Student: The target is an LpdD-like chaperone-like domain-containing protein from Eubacteriales: MINHTELTAGKGRFKVTLFLQETGGHGLCCFLTGGERPHVGGTVLASLSERVNDGGMTCNLWNIPLPGHKDSYLAEKLAKTLCLATNQPVAITAGLHVDNASEEDIQLLVSNGCDTVAQYLQLIGKEG

The starting antibody Fv is: VH: EVQLLESGGGLVQPGGSLRLSCAASGFTVSSASMSWVRQAPGKGLEWVSAISGGSGRTYYADSVKGRFTISRDNSKNTLYLQMNSLRAEDTAVYYCAKRLRYMPPLKFWGQGTLVTVSS VL: DIQMTQSPSSLSASVGDRVTITCRASQSVDILLNWYQQKPGKAPKLLIYAANILGSGVPSRFSGSGSGTDFTLTISSLQPEDFATYYCQQSRRRPWTFGQGTKVEIK

Folding the sequences together gives this model.
């Protein structure tokens, strides 16, 4: 079954939503949104490559930020986590914005973003 | 839903051979990544062999390379472990296991089948 | 191969106790660390995967933490059904290896 899934964590202006489209094992295409205004702040691609000699896996990240790129760190973190956990390439376009965010506000957004990925991994773990 | 039933264990002399079977239901064996994991009496778990879904690429622990062969028969929806040149240290309960879809953990396990290698 | 070392090898505890088991990898496994529970005569049961994701039907008293080389399984309030052997397992590089196990016994 190929699913489109929405996962949400946090409340109010710190709410984070991960929109995720499956491809049947050949990648995850995601939009990560949160805070006060939906937008596109940048795109991250995470991919795996297998070392020829020992079959070890390397996770590679590409980040394409747009002006005002406030979203790259979280998108990179979530893309790497999904990529390693599901052994699939992952593309995340992210748009998160909270006016005058403190360092604590940013950590809360990061925590909420991580929770959306945890929800997804738990969901597909139920499916078998 | 997902069920795995091992068979084929028993008593065999050193140097002998056995073939273990794992009959699967609730999924298609050829589309799933499957493993054999063994546990010697009173000891911990040891991964033995795996076969990838789709491609059928096989993997073996160093302790069994060249002696054991993992395979599957899609018409019978069954996984096999052919064990040759058996040694006393191969004595264990052998489990068949299926991992989660897209993720590595082994979620579904059979009941195990005992292999005893003894003179 | 990546060696997985659990500590302690065994422990005795009472119902209600907080129990902590650690697992150390010989090289980084990032988040690809799983925990299994096994009772005598039974197949292992998946408890936690991806370091901290609770398996389906696993009680919330179980939790996992860590990344890289150092990982922890915690049982916040031990229940009678939790007396078992616990194994960590890495799935970052083949061969996928298990820790030697931690037996949790009733005191």
């Amino acid at each position: 079954m190929i699913n489109h899934t929405e996962l949400t964590a946090g409340k109010g202006r710190f709410k984070v939503t991960l929109f995720l489209q499956e491809t049947g094992g050949h990648g995850l295409c995601c939009f990560l949104t949160g805070g006060e205004r939906p937008h596109v702040g940048g795109t991250v691609l995470a991919s795996l490559s297998e070392r020829v000699n020992d079959g070890g896996m390397t996770c590679n990240l590409w980040n394409i930020p747009l002006p005002g790129h406030k979203d790259s760190y979280l998108a990179e973190k979530l893309a790497k986590t999904l990529c390693l956990a599901t052994n699939q390439p992952v593309a995340i376009t992210a748009g998160l914005h909270v006016d005058n965010a403190s360092e604590e506000d940013i950590q809360l957004l990061v925590s909420n973003g991580c929770d959306t990925v945890a929800q997804y991994l738990q969901l597909i773990g139920k499916e078998g | 839903e997902v069920q795995l039933l091992e068979s084929g264990g028993g008593l065999v002399q050193p140097g002998g051979s056995l073939r273990l079977s794992c009959a699967a239901s609730g999924f298609t064996v050829s589309s799933a990544s499957m493993s054999w994991v063994r546990q010697a009496p009173g000891k911990g778990l040891e991964w033995v062999s795996a076969i990838s879904g789709g491609s059928g690429r096989t993997y073996y622990a160093d302790s069994v390379k060249g002696r054991f062969t993992i395979s599957r028969d899609n018409s019978k929806n069954t996984l096999y472990l052919q064990m040759n040149s058996l040694r006393a240290e191969d004595t264990a309960v052998y489990y068949c296991a299926k991992r989660l879809r897209y993720m590595p953990p082994l979620k579904f396990w059979g009941q195990g089948t005992l292999v005893t290698v003894s003179s | 191969d990546i060696q997985m070392t659990q500590s302690p090898s065994s422990l005795s505890a009472s119902v209600g106790d907080r129990v902590t088991i650690t697992c150390r990898a010989s090289q980084s496994v990032d988040i690809l660390l799983n925990w299994y529970q096994q009772k005598p005569g039974k197949a292992p049961k998946l408890l936690i995967y991806a370091a901290n994701i609770l398996g389906s039907g696993v009680p919330s008293r179980f939790s996992g933490s860590g990344s890289g080389t150092d990982f922890t399984l915690t049982i916040s309030s031990l229940q009678p059904e939790d007396f078992a052997t616990y194994y960590c397992q890495q799935s970052r590089r083949r061969p996928w290896t298990f820790g030697q196990g931690t037996k949790v016994e009733i005191k």

Tutor: Every structure and binding outcome here comes from prediction rather than measurement.

Student: With each chain numbered sequentially, the first step combines heavy P104I with light I53V and S56Q. What happens?

Tutor: It is predicted to bind far worse, so the start remains the reference. Light I53 lies against the target's helical A118, L121 and Q122, while heavy P104 and light S56 only graze the target. A shorter valine may cover that helix less well, but the variant has no reliable placement to confirm it.

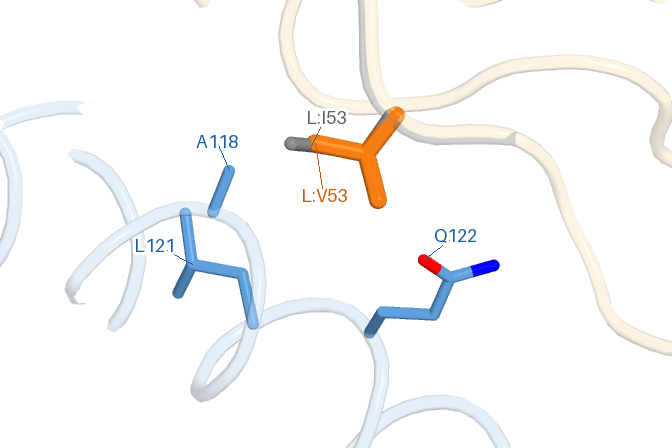
Light I53V laid onto the reference pose by target A118, L121 and Q122, with the old side chain gray, the new orange and the target blue. The close-ups each come from a single predicted structure, whose polar contacts are dashed; a bond that most other predictions lack is treated as absent in the text.

Student: What about heavy R101K and M103V with light R92Q?

Tutor: That is inferior by the score and is dropped. Heavy K101 loses arginine's salt bridge to target E127 and the backbone hydrogen bond to G128. Heavy V103 keeps target I124 but trades L121 for T86, and light Q92 loses the bond to target M57's backbone. Light Y49 gains contact with target G125, apparently too little to offset the lost polar links.

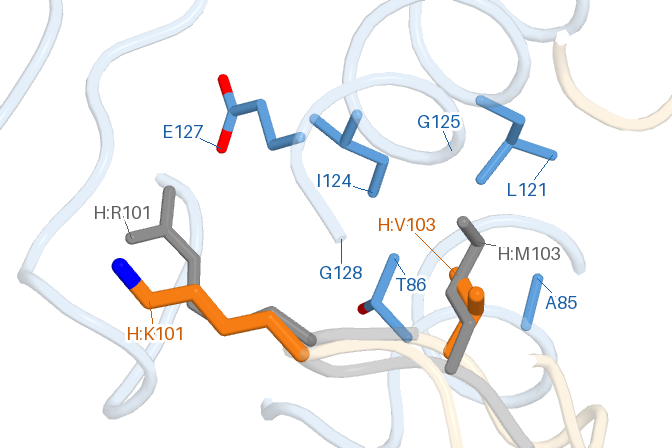
Heavy M103V and R101K near target T86, L121, I124, E127 and G128.

Student: And heavy Y102V with light R93K?

Tutor: The pair is predicted to bind better and becomes the reference. Locally it looks like a loss: heavy V102 leaves target G24 and G25, and light K93 gives up a salt bridge with target D54 and sits near the similarly charged R51. The gain may lie elsewhere. Heavy K98 takes over the bridge to target E127 from heavy R101, heavy L100 meets E127 too, and heavy K107 bonds to target G125's backbone.

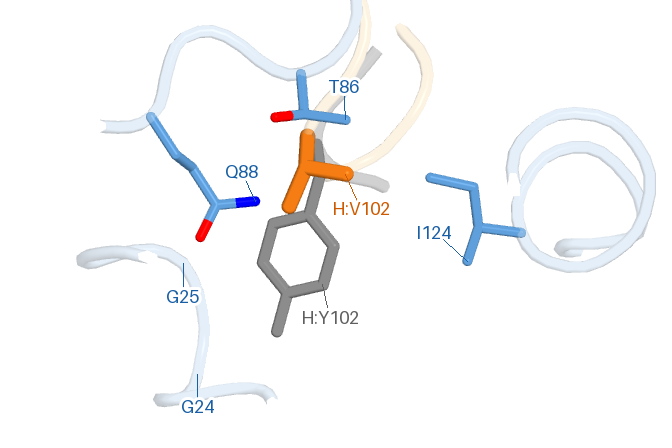
Heavy Y102V among target G24, G25, T86, Q88 and I124.

Student: How does heavy K98R fare with light D30Q and I31L?

Tutor: Predicted binding is far weaker, and the reference stands. Glutamine removes the charge that pairs light D30 with target K80. The other replacements keep their chemistry but reshape heavy K98 at target E127 and light I31 at target T81. With no dependable complex, any of them could be responsible.

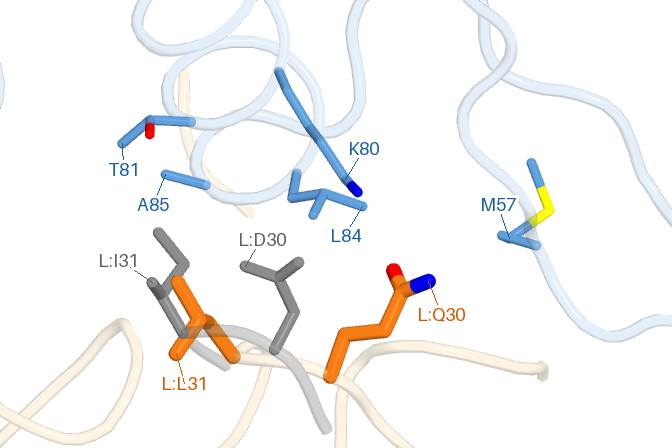
Light D30Q and I31L beside target K80, T81 and L84.

Student: What do heavy M103R and light L32F do?

Tutor: They are far inferior by the score, so neither stays. In the reference, heavy M103 rests on target T86 and I124, and light L32 on target L84. A charge beside isoleucine or a bulky ring against leucine might fit poorly, though the variant's position is too uncertain to tell.

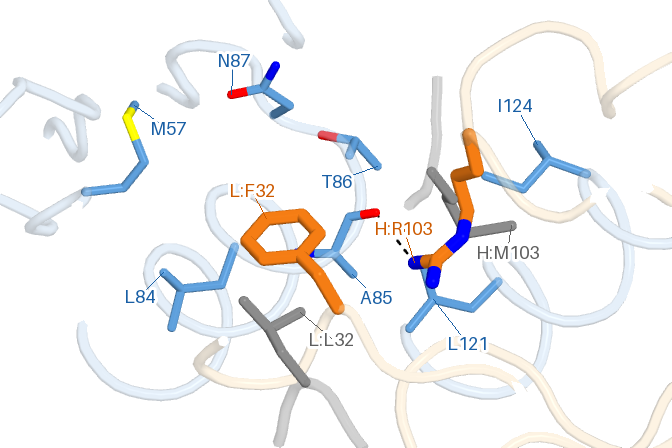
Heavy M103R and light L32F near target L84, T86 and I124.

Student: Suppose tyrosine returns through heavy V102Y, alongside light R92L and R94Y.

Tutor: This is predicted to bind more tightly and is the new reference. Heavy Y102 covers target G24 and G25 again and hydrogen-bonds to G24's backbone; glycines leave room for a flat ring. Light Y94, where arginine made little contact, lies against target D54 and bonds with it backbone to backbone. Heavy R57 and Y59 also reach target V52 and D54, respectively.

There are costs: light L92 lacks arginine's bond to target M57, and heavy K98, L100 and R101 lose their links to target E127, with K98 turning to target G128. The wider grip on the D54 loop plausibly outweighs them. Both valine and tyrosine at heavy 102 appear in improvements, so the ring cannot take sole credit.

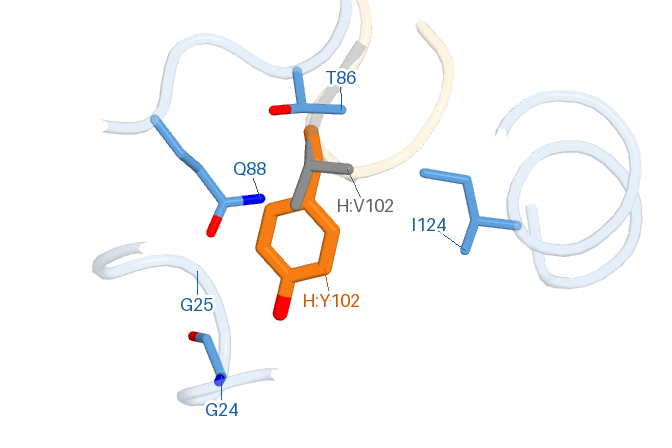
Heavy V102Y with target G24, G25, T86, Q88 and I124.

Student: What follows from light D30I, L92I and Y94I?

Tutor: Much worse predicted binding, and all are discarded. No convincing complex emerges. Isoleucine cannot reproduce light D30's salt bridge to target K80, and its branching near the backbone might disturb the loop where light Y94 meets target D54.

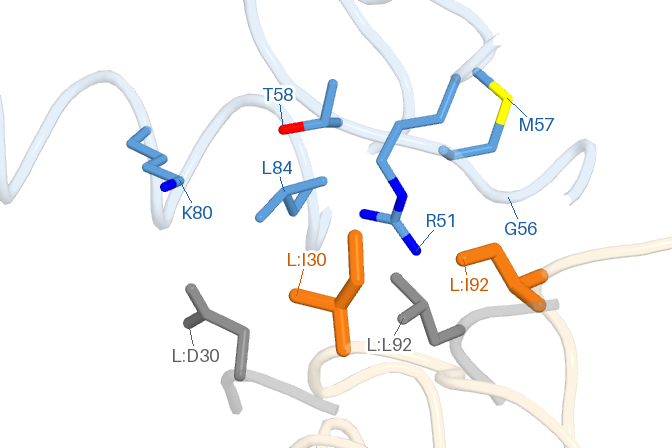
Light D30I and L92I near target G56, M57, K80 and L84.

Student: How about heavy M103I and P104R with light W96F?

Tutor: That step is superior by the score, and all three replacements carry forward. Where proline only brushed target A85, heavy R104 forms a salt bridge with target E50, bonds to G55's backbone and lies along M57. Its long stem and charged tip suit this mixed surface.

Heavy I103 keeps target I124, heavy Y102 picks up target T86, and light L32 and L92 settle against target M57, although heavy K98 and R101 lose their bonds to target G128. Light 96 has no consistent target contact either way. Arginine is the likeliest contributor, but it is not tested alone.

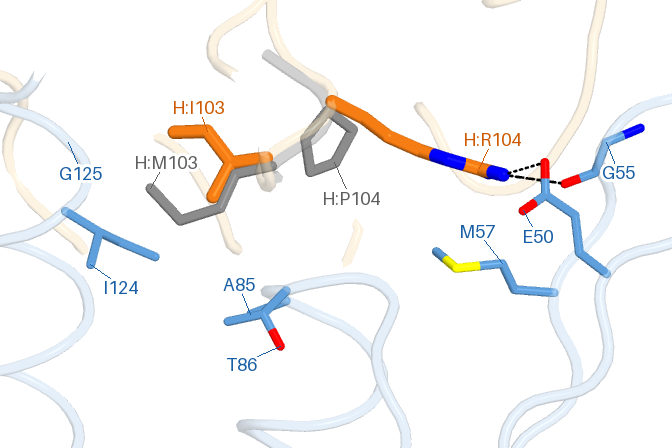
Heavy M103I and P104R with target E50, G55, M57, T86 and I124.

Student: What comes of heavy R57T with light D30Q and L54E?

Tutor: The variant is predicted to bind more weakly, leaving the reference unchanged. Light Q30 still touches target L84 but loses the K80 salt bridge, and the shorter heavy T57 scarcely reaches target V52. Light 54 stays marginal to target Q122. Either lost interaction could explain the decline.

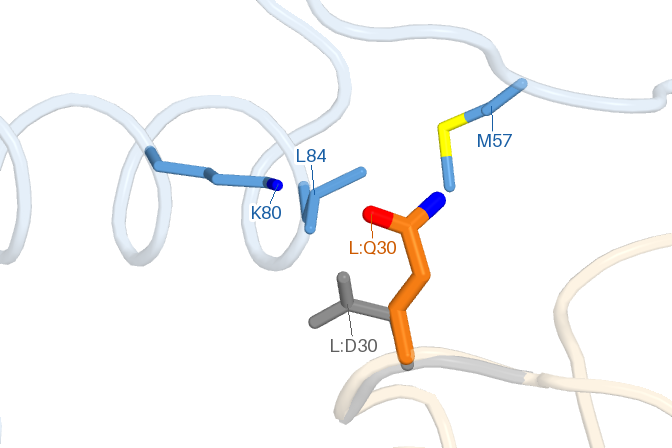
Light D30Q beside target M57, K80 and L84.

Student: And heavy Y102V, now with light D30F and L92N?

Tutor: By the score it is far inferior, and it is set aside. The replacements remove heavy Y102's ring from target G24, G25 and T86, light D30's charge from target K80, and light L92's nonpolar side chain from target M57. Those losses may add up, but the variant cannot be placed reliably.

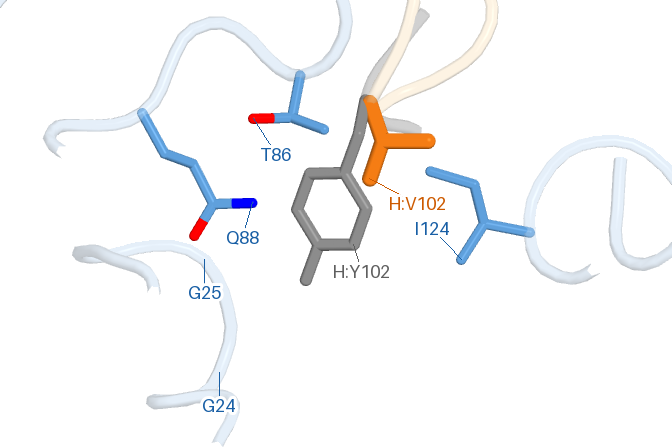
Heavy Y102V near target G24, G25 and T86.

Student: What about heavy R57K with light L32I and L92K?

Tutor: It is predicted to bind far worse, so the reference holds. Heavy K57 still meets target V52, and light I32 still meets target M57 and L84. Light K92, however, loses both the backbone bond and the snug contact with M57, while heavy Y102 leaves target T86. Leucine may suit that methionine better than lysine does, though these changes only partly explain so large a drop.

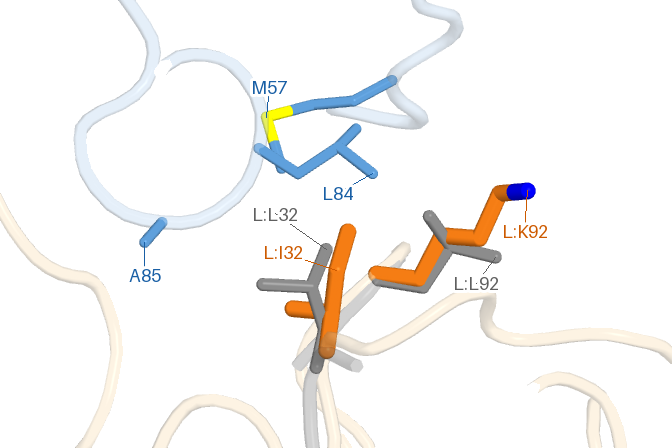
Light L32I and L92K by target M57, L84 and A85.

Student: How does heavy I103Y do with light Y49N and I53Y?

Tutor: Far worse in predicted binding, and none is kept. Light Y49, a framework residue, rests on target L121 and bonds to its backbone; the short asparagine does neither. Heavy Y103 now bonds to that backbone, and light Y53 keeps target A118 and L121 while exchanging Q122 for T81. Heavy Y102 leaves target G24 and gains Q88, and heavy R104 bonds to target N87. The new contacts seem not to compensate for the old fit.

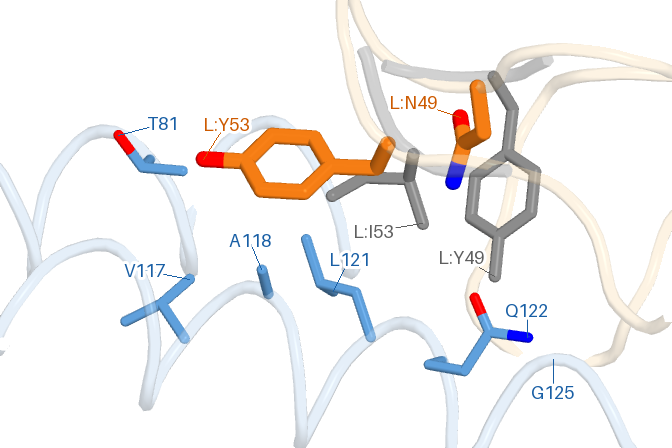
Light I53Y and Y49N near target T81, A118, L121 and Q122.

Student: What happens with light D30S, Y49D and Y94A?

Tutor: They are predicted to bind far more weakly and are not retained. They take away the charge facing target K80 and the rings on target L121 and D54. Weakening separate anchors together may be why no trustworthy arrangement appears.

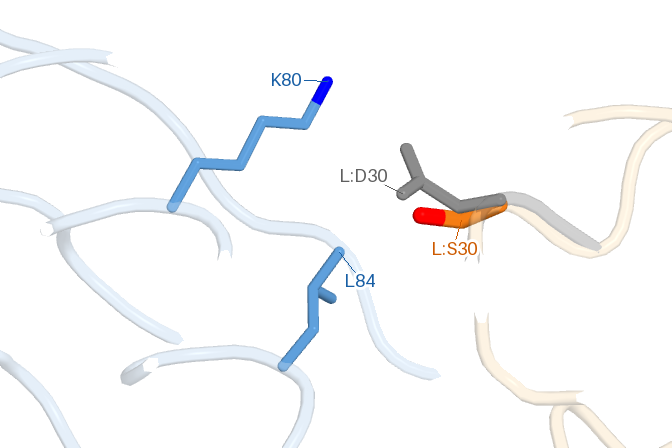
Light D30S laid onto the reference pose by target K80 and L84.

Student: And heavy Y59I and K107R with light L32R?

Tutor: This is far inferior by the score, so the reference stays. Heavy Y59 bonds to target V52's backbone and covers N53 and D54, and isoleucine lacks its ring and hydroxyl. Light R32 would bring charge to the target's nonpolar M57 and L84, while heavy K107 is only peripheral. These are inferences, since the variant's binding position is unresolved.

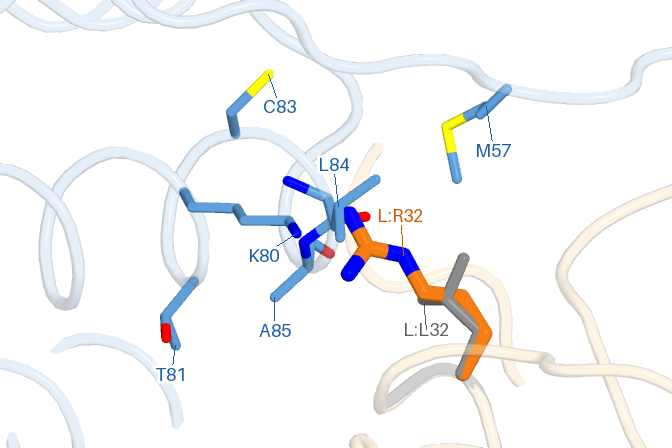
Light L32R laid onto the reference pose among target M57, K80, T81 and L84.

Student: Which design is best overall?

Tutor: The one from the eighth step, predicted to bind far better than the start, with a confidently modelled interface. It carries heavy M103I and P104R and light R92L, R93K, R94Y and W96F, with heavy Y102 restored: VH: EVQLLESGGGLVQPGGSLRLSCAASGFTVSSASMSWVRQAPGKGLEWVSAISGGSGRTYYADSVKGRFTISRDNSKNTLYLQMNSLRAEDTAVYYCAKRLRYIRPLKFWGQGTLVTVSS VL: DIQMTQSPSSLSASVGDRVTITCRASQSVDILLNWYQQKPGKAPKLLIYAANILGSGVPSRFSGSGSGTDFTLTISSLQPEDFATYYCQQSLKYPFTFGQGTKVEIK

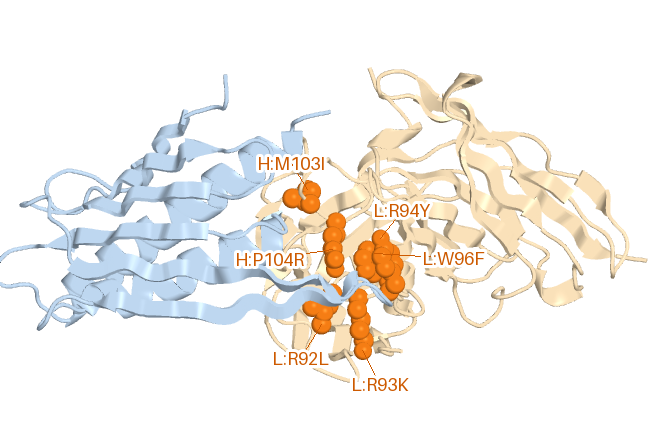
The whole final complex, with the target pale blue, the binder pale orange and side chains that differ from the start as orange spheres.

Student: So what does this target want from a binder?

Tutor: The predictions favor an acid at light 30 for target K80 and arginine at heavy 104 for target E50. They favor aliphatic side chains on the nonpolar patches: light I31, L32 and L92 around target L84 and M57, light I53 at target L121, and heavy I103 at target I124. Tyrosines suit exposed backbone, with light Y49 at target L121, heavy Y59 and light Y94 along target V52 to D54, and, less decisively, heavy Y102 over target G24 and G25.

They argue against removing the light 30 acid, shrinking the tyrosines at light 49, light 94 or heavy 59, and putting charges or large rings at light 32 or heavy 103. Every step changes several residues, so these preferences rest on combinations rather than on any single replacement.